User: The target is a transglycosylase SLT domain-containing protein from Candidatus Sungbacteria, possibly a single domain of it.

Target sequence: MDVKEFAERTAREAGLRPDLIQNLIRCESEWKLDAKGDNGASYGILQFKAPTFALFSKKYGLEDLEIENPYHQIELASLMIRDGYIIHWKNCGKKLGLIK

Starting minibinder: MTKAQKKLAKFFDFVDDNYEKFTDKQEDLLIPYFDRAAQVVKEAGDKDDSEEEIEEILEDVVEALSEDSDEELYDDLEKEVRKIIKQ

Computed backbone of the complex, before any changes:
């Protein structure tokens, strides 16, 4: 399954607008799978920091997830956004009207 | 962002910046407080009236970690939470 299609389906399954995760990905990385930001502290399609990725993977019982995998980033982010953790993407969240 | 959201974001940044200093047990202790805070912010929406609830949650985190933190991490945590609350 292509990454863009997976982002739409995953958003639907989390009860989010179908394009929410796609729009966030475009803002954070322009769909670059290996994007590095914040002087290397943020990685990948959704610009996760490794500590955040590890802690929330633990929180959701998904400790097999790998930060280098774009599908795993999409899956974890969908759960976080569903549960109110959009502030981990505060800059793009504000630009997209997800954070007022 | 609301004041509550700004304070919570600063706390999340502190945890990210100091993550290697937290033990697995301390990470487990953080999770229910993260859930409380996220729910408070989500329920408040655009209302700027949840700042005190977030501050209380942060103080509870400091207390919860007081028995399991080494002295240096605890001092850094307490100092950061006081700084966040003062804003």
């Amino acid at each position: 399954m292509d990454v863009k299609e997976f982002a739409e389906r995953t958003a639907r399954e989390a009860g989010l607008r179908p394009d929410l995760i796609q729009n966030l990905i475009r803002c954070e990385s322009e769909w670059k799978l290996d994007a590095k930001g914040d002087n290397g502290a943020s990685y990948g399609i959704l610009q996760f920091k490794a500590p955040t990725f590890a802690l929330f993977s633990k929180k959701y019982g998904l400790e097999d997830l790998e930060i280098e995998n774009p599908y795993h980033q999409i899956e974890l982010a969908s759960l976080m956004i569903r549960d109110g953790y959009i502030i981990h993407w505060k800059n793009c969240g504000k630009k997209l009207g997800l954070i007022k | 962002m609301t004041k509550a959201q700004k304070k919570l974001a600063k706390f999340f940044d502190f945890v990210d910046d100091n993550y290697e200093k937290f033990t697995d047990k301390q990470e487990d202790l953080l999770i229910p407080y993260f859930d409380r805070a996220a729910q408070v912010v989500k329920e408040a929406g655009d209302k700027d009236d949840s700042e005190e609830e977030i501050e209380e949650i942060l103080e509870d985190v400091v207390e919860a970690l007081s028995e399991d933190s080494d002295e240096e991490l605890y001092d850094d945590l307490e100092k950061e939470v006081r700084k966040i609350i003062k804003q």

Reply: Every structure and binding outcome here comes from prediction rather than measurement.

User: What does the first trial, A to Y at position 38 of the binder, do?

Reply: It brings a large predicted loss. A38, in helix 2, rests against the target's Y85, and with tyrosine there the model cannot place the binder reliably. The ring is probably too big for the space.

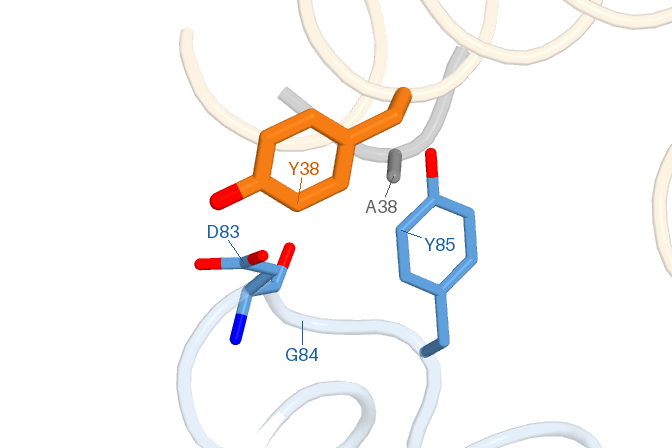
A to Y at position 38 beside the target's D83, G84 and Y85, with the old side chain gray, the new one orange and target residues blue. Each close-up shows one of several predicted models, with close polar atoms joined by dashes; a bond that most other predictions lack is treated as absent in the text.

User: And Y to F at position 19?

Reply: Predicted affinity is higher, and this becomes the best design so far. Either ring on helix 1 lies against the target's P51, A54 and L55. The contacts are unchanged, but that nonpolar patch plausibly prefers a ring without a hydroxyl.

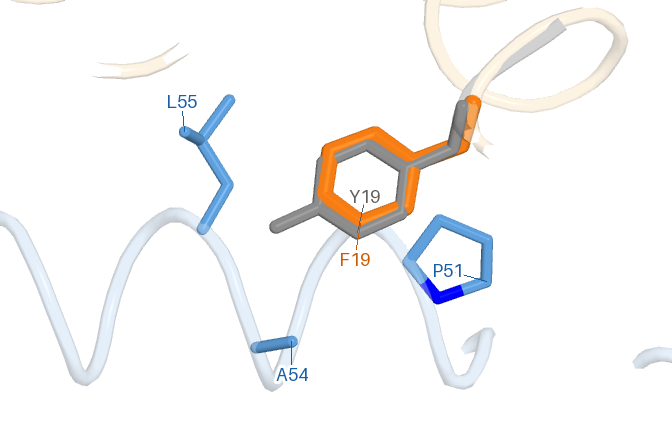
Y to F at position 19, with the target's P51, A54 and L55.

User: With F19 in place, what about M to Y at position 1 and E to I at position 27?

Reply: The pair is computed to be unfavorable. Y1, in the opening loop, keeps methionine's contacts with the target's K90, K94, I99 and K100. I27, in helix 2, still touches the target's L55 but cannot form glutamate's salt bridge to K58. The binder also loses D13's salt bridge to K90 and D24's backbone hydrogen bond to K58. Either substitution could be responsible.

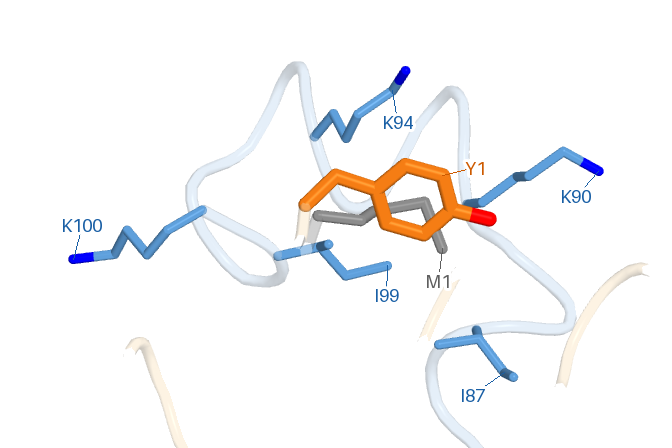
M to Y at position 1, with the target's I87, K90, K94, I99 and K100.

User: What happens with Q to R at position 5 and F to T at position 12?

Reply: The binder is far less likely to bind, by the model, and has no dependable placement. In helix 1, Q5 touches the target's I87, while F12 nestles against Y85, I87 and H88. Threonine probably covers that surface poorly, though arginine may contribute too.

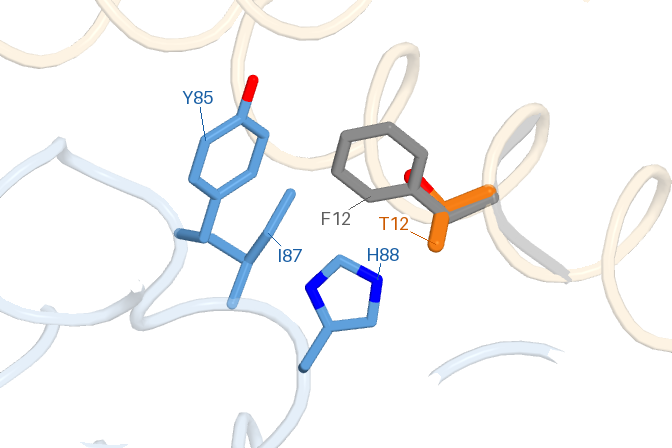
F to T at position 12, overlaid on the earlier pose, with the target's Y85, I87 and H88.

User: Next is I to Y at position 31 with A to M at position 38.

Reply: Predicted affinity is much lower, and the complex is uncertain. Before the change, I31 in helix 2 leans on the target's K59, and A38 on G84 and Y85. Both replacements are larger, so crowding is plausible at either site.

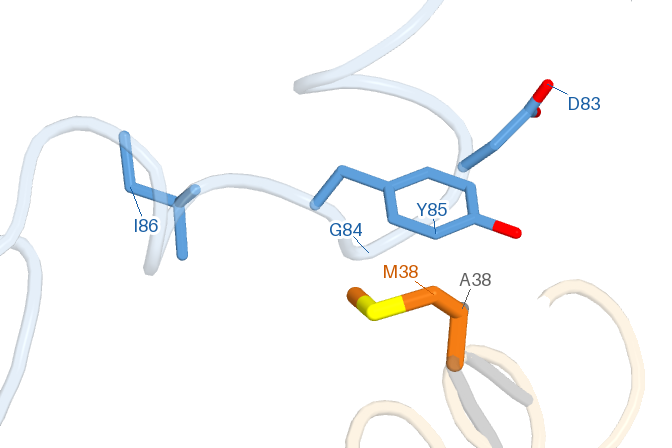
A to M at position 38, overlaid on the earlier pose, with the target's D83, G84, Y85 and I86.

User: How about A to P at position 9 and D to E at position 28?

Reply: That is a large predicted loss, with no trustworthy arrangement of the chains. A9 only grazes the target's I87, but proline could disrupt helix 1. Glutamate keeps the charge D28 uses to pair with the target's K58, so proline is the likelier cause, although it is not tested alone.

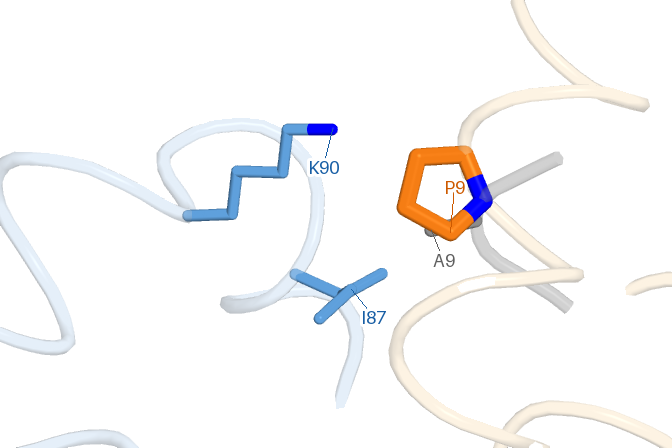
A to P at position 9, with the target's I87 and K90.

User: And D to E at position 35 by itself?

Reply: It is computed to be strongly unfavorable. This helix 2 residue keeps its salt bridge to the target's K59 and its backbone hydrogen bond to Y85, but loses its side-chain hydrogen bond to Y85. The longer side chain may position the carboxylate less well, though the contacts hardly explain so large a drop.

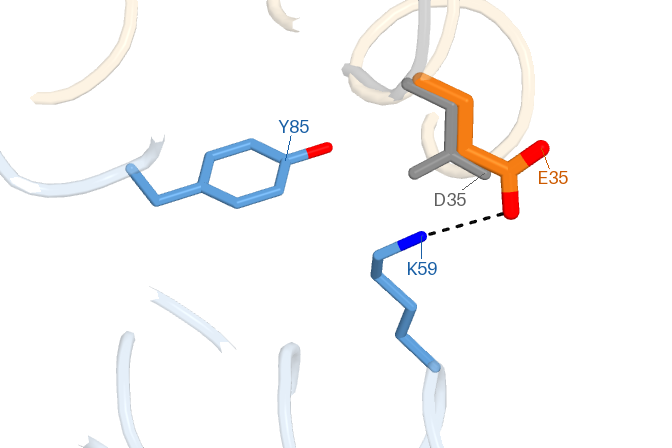
D to E at position 35, with the target's K59 and Y85.

User: What about F to M at position 34 with A to K at position 38?

Reply: Predicted affinity falls sharply, and no reliable complex emerges. F34, in helix 2, sits against the target's L55, F56 and Y85, with a backbone hydrogen bond to Y85. Methionine gives up the flat ring, while lysine adds bulk and charge beside G84 and Y85. Either could hurt.

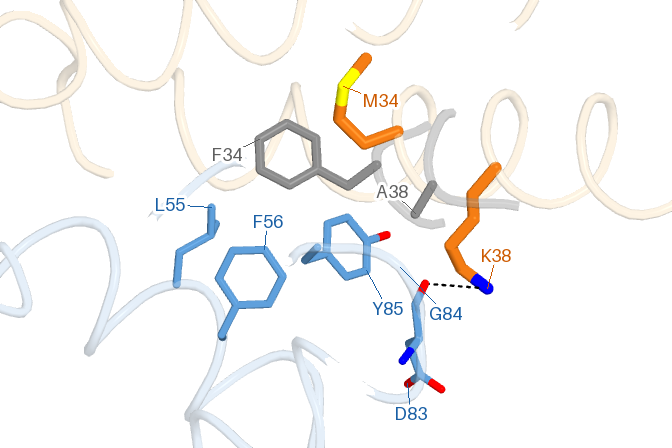
F to M at position 34 and A to K at position 38, with the target's L55, F56, D83, G84 and Y85.

User: Then D to P at position 28 and F to Y at position 34?

Reply: Together they give a large predicted loss. P28 only brushes the target's K58, losing the salt bridge, and may distort helix 2. Y34 keeps L55, F56 and the backbone hydrogen bond, but no longer rests against Y85. Nearby, the binder's D24 lets go of K58 and E27 of L55. This trial cannot separate the two substitutions.

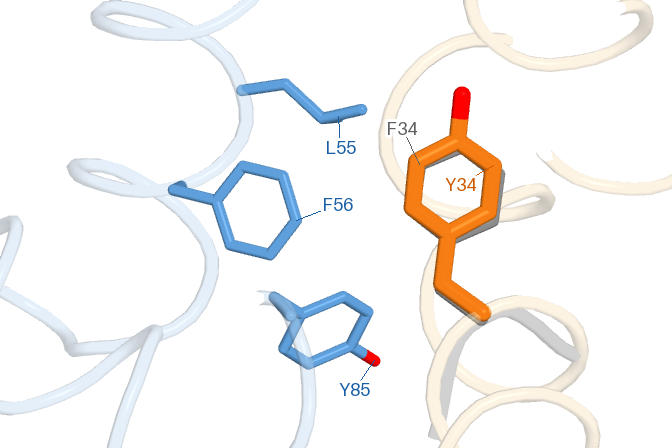
F to Y at position 34, with the target's L55, F56 and Y85.

User: What does A to K at position 38 do alone?

Reply: Binding becomes much less likely, by the model, which finds no convincing fit. Lysine is thus damaging even with F34 intact. As with tyrosine, the inference is that alanine's spot against the target's G84 and Y85 has little spare room.

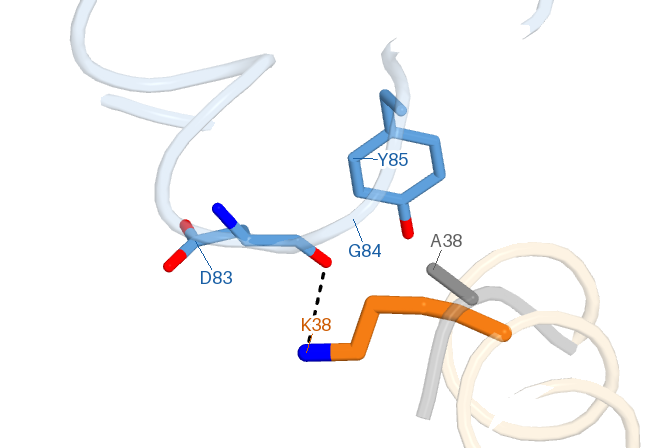
A to K at position 38, with the target's D83, G84 and Y85.

User: And F to L at position 12?

Reply: Predicted affinity is far lower. Leucine still reaches the target's Y85, I87 and H88, but the binder shifts: its M1 loses contact with K94, D24 with K58, and F34 with Y85. An aromatic ring here seems to help seat the whole binder.

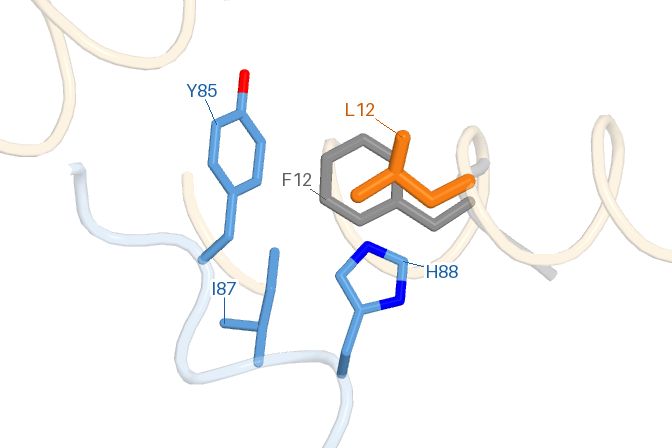
F to L at position 12, with the target's Y85, I87 and H88.

User: What if A to L at position 9 accompanies A to K at position 38?

Reply: The combination is computed to be very unfavorable, and the binder docks differently. Position 9 moves from the edge of the target's I87 to L55, F56 and K59. K38 leaves G84 and Y85 for P51, T52, L55 and H88, hydrogen bonding to T52 and H88. These new contacts evidently do not make up for the original arrangement.

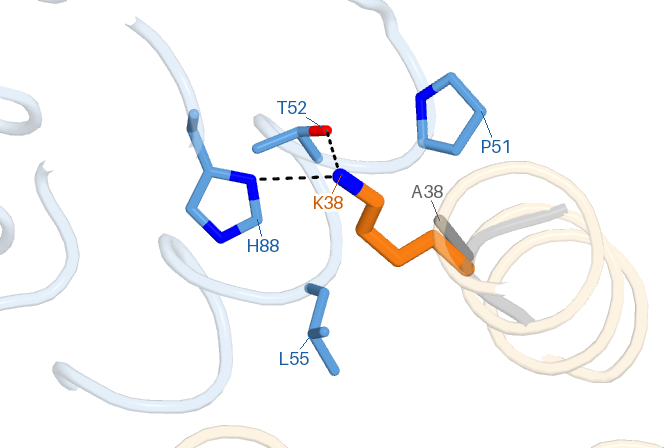
A to K at position 38, with the old binder overlaid on the new pose, beside the target's P51, T52, L55 and H88.

User: How does F to Y at position 12 fare with F to Y at position 34?

Reply: It is a predicted gain, and both join F19 in the best design so far. Y12 keeps the target's Y85, I87 and H88, and Y34 keeps L55, F56 and Y85. The binder's D13 gains a salt bridge to K49 and I31 reaches K58, while E27 loses L55. Retaining the rings likely preserves the fit, but neither hydroxyl has an identified partner, and neither substitution can take sole credit. The earlier loss with Y34 now looks more attributable to P28.

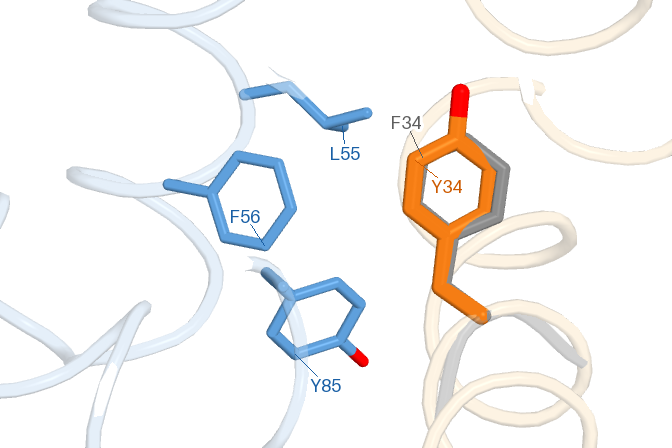
F to Y at position 34, with the target's L55, F56 and Y85.

User: From there, what about E to I at position 27 and A to G at position 38?

Reply: Predicted affinity is higher, so both carry forward into the best design so far. I27 trades the salt bridge to the target's K58 for nonpolar contact with L55. G38 only skims D83, G84 and Y85, while the binder's V41 now meets G84 and K42 meets D83. That comes despite D24 losing its bonds to K58 and Y34 no longer resting against Y85. Glycine may let helix 2 settle closer, but its share of the gain is not isolated.

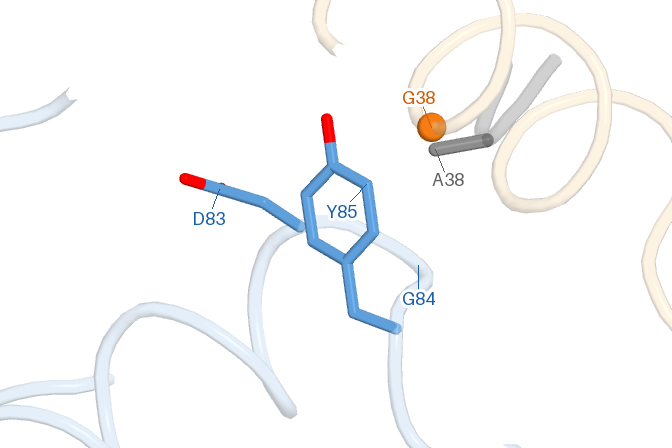
A to G at position 38, with the target's D83, G84 and Y85.

User: What follows from Q to Y at position 5 and F to W at position 19?

Reply: A large predicted loss, with the binder's placement left uncertain. Q5 makes only glancing contact with the target's I87 and I99, whereas F19 sits against P51, A54 and L55. Tryptophan may overfill that patch, though Y5 could also interfere.

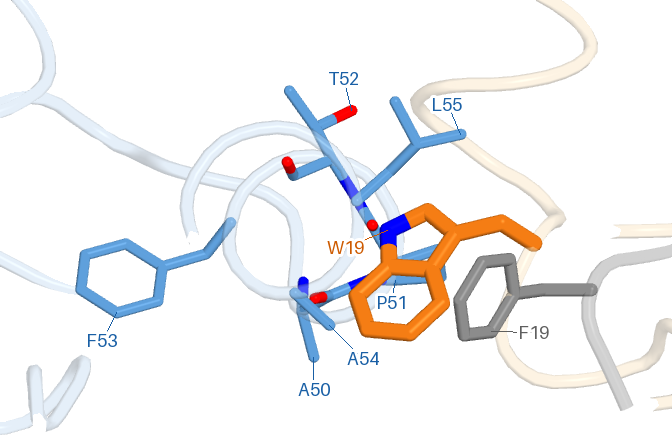
F to W at position 19, overlaid on the earlier pose, with the target's A50, P51, T52, F53, A54 and L55.

User: And V to I at position 15 with Y to L at position 34?

Reply: This design is much less likely to bind, by the model. Position 15, in helix 1, grazes the target's L55 either way. L34 keeps L55 and the backbone hydrogen bond to Y85 but loses F56. The binder's Y12 picks up L55 and F56, while D13 and D16 lose K49 and I27 loses L55. The missing ring is the likelier cause of this rearrangement.

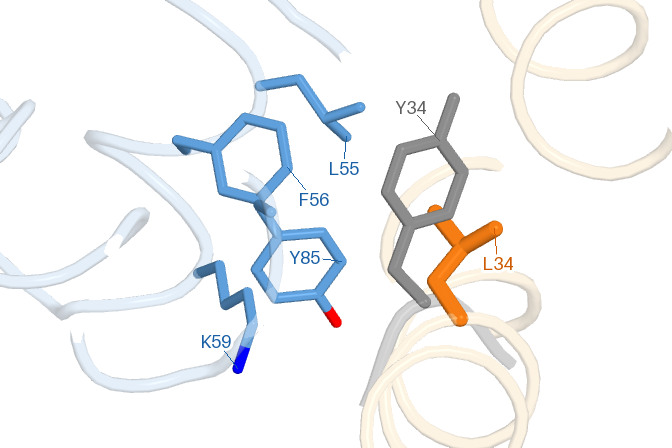
Y to L at position 34, with the target's L55, F56, K59 and Y85.

User: What about Y to L at position 34 with G to L at position 38?

Reply: Predicted affinity is much lower. L34 loses the target's F56 and its backbone hydrogen bond, and only brushes L55 and Y85. L38 presses against G84 and Y85, while the binder's V41 and K42 lose G84 and D83. Although D35 regains a hydrogen bond to Y85, leucine may be propping this part of helix 2 away.

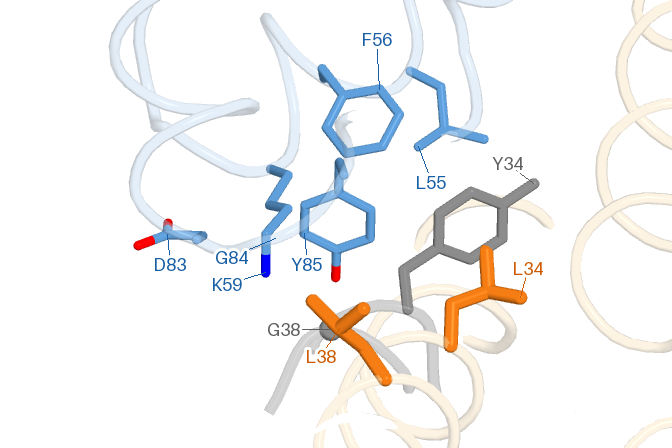
Y to L at position 34 and G to L at position 38, with the target's L55, F56, K59, D83, G84 and Y85.

User: And D to S at position 28 with Y to H at position 34?

Reply: They are computed to be strongly unfavorable, leaving no credible docking. Serine lacks the charge for D28's salt bridge to the target's K58, and histidine offers L55 and F56 a smaller, more polar ring. Both may contribute.

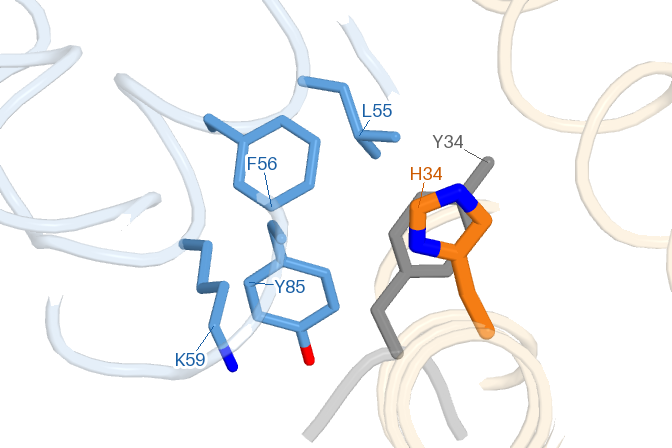
Y to H at position 34, with the target's L55, F56, K59 and Y85.

User: Which design is best overall, and what does this target want?

Reply: The best carries Y12, F19, I27, Y34 and G38. Its predicted affinity is far higher than the starting design's, and its interface is modelled with confidence.

Final sequence: MTKAQKKLAKFYDFVDDNFEKFTDKQIDLLIPYYDRAGQVVKEAGDKDDSEEEIEEILEDVVEALSEDSDEELYDDLEKEVRKIIKQ

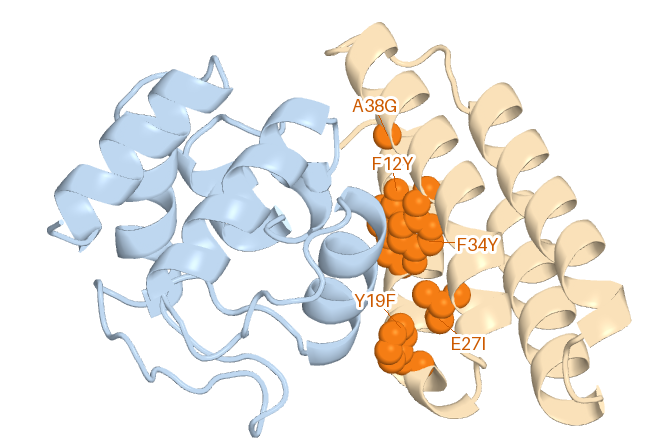
The whole final complex, with the target pale blue, the binder pale orange and side chains that differ from the start as orange spheres.

The predictions favor six-membered aromatic rings at three binder positions: 12 against the target's Y85, I87 and H88; 19 against P51, A54 and L55; and 34 against L55 and F56. Phenylalanine is preferred at 19, and tyrosines at 12 and 34 do well together. Position 38 should stay tiny beside the target's G84 and Y85, with glycine favored in combination with a nonpolar I27 against L55.

Around this core, the favored design pairs its D13, D28 and D35 with the target's K49, K58 and K59, and its D16 hydrogen bonds to T52. The predictions argue against anything larger than alanine at 38, leucine at 12 and glutamate at 35. From paired substitutions only, they also discourage helix prolines, tryptophan at 19, and methionine, leucine or histidine at 34.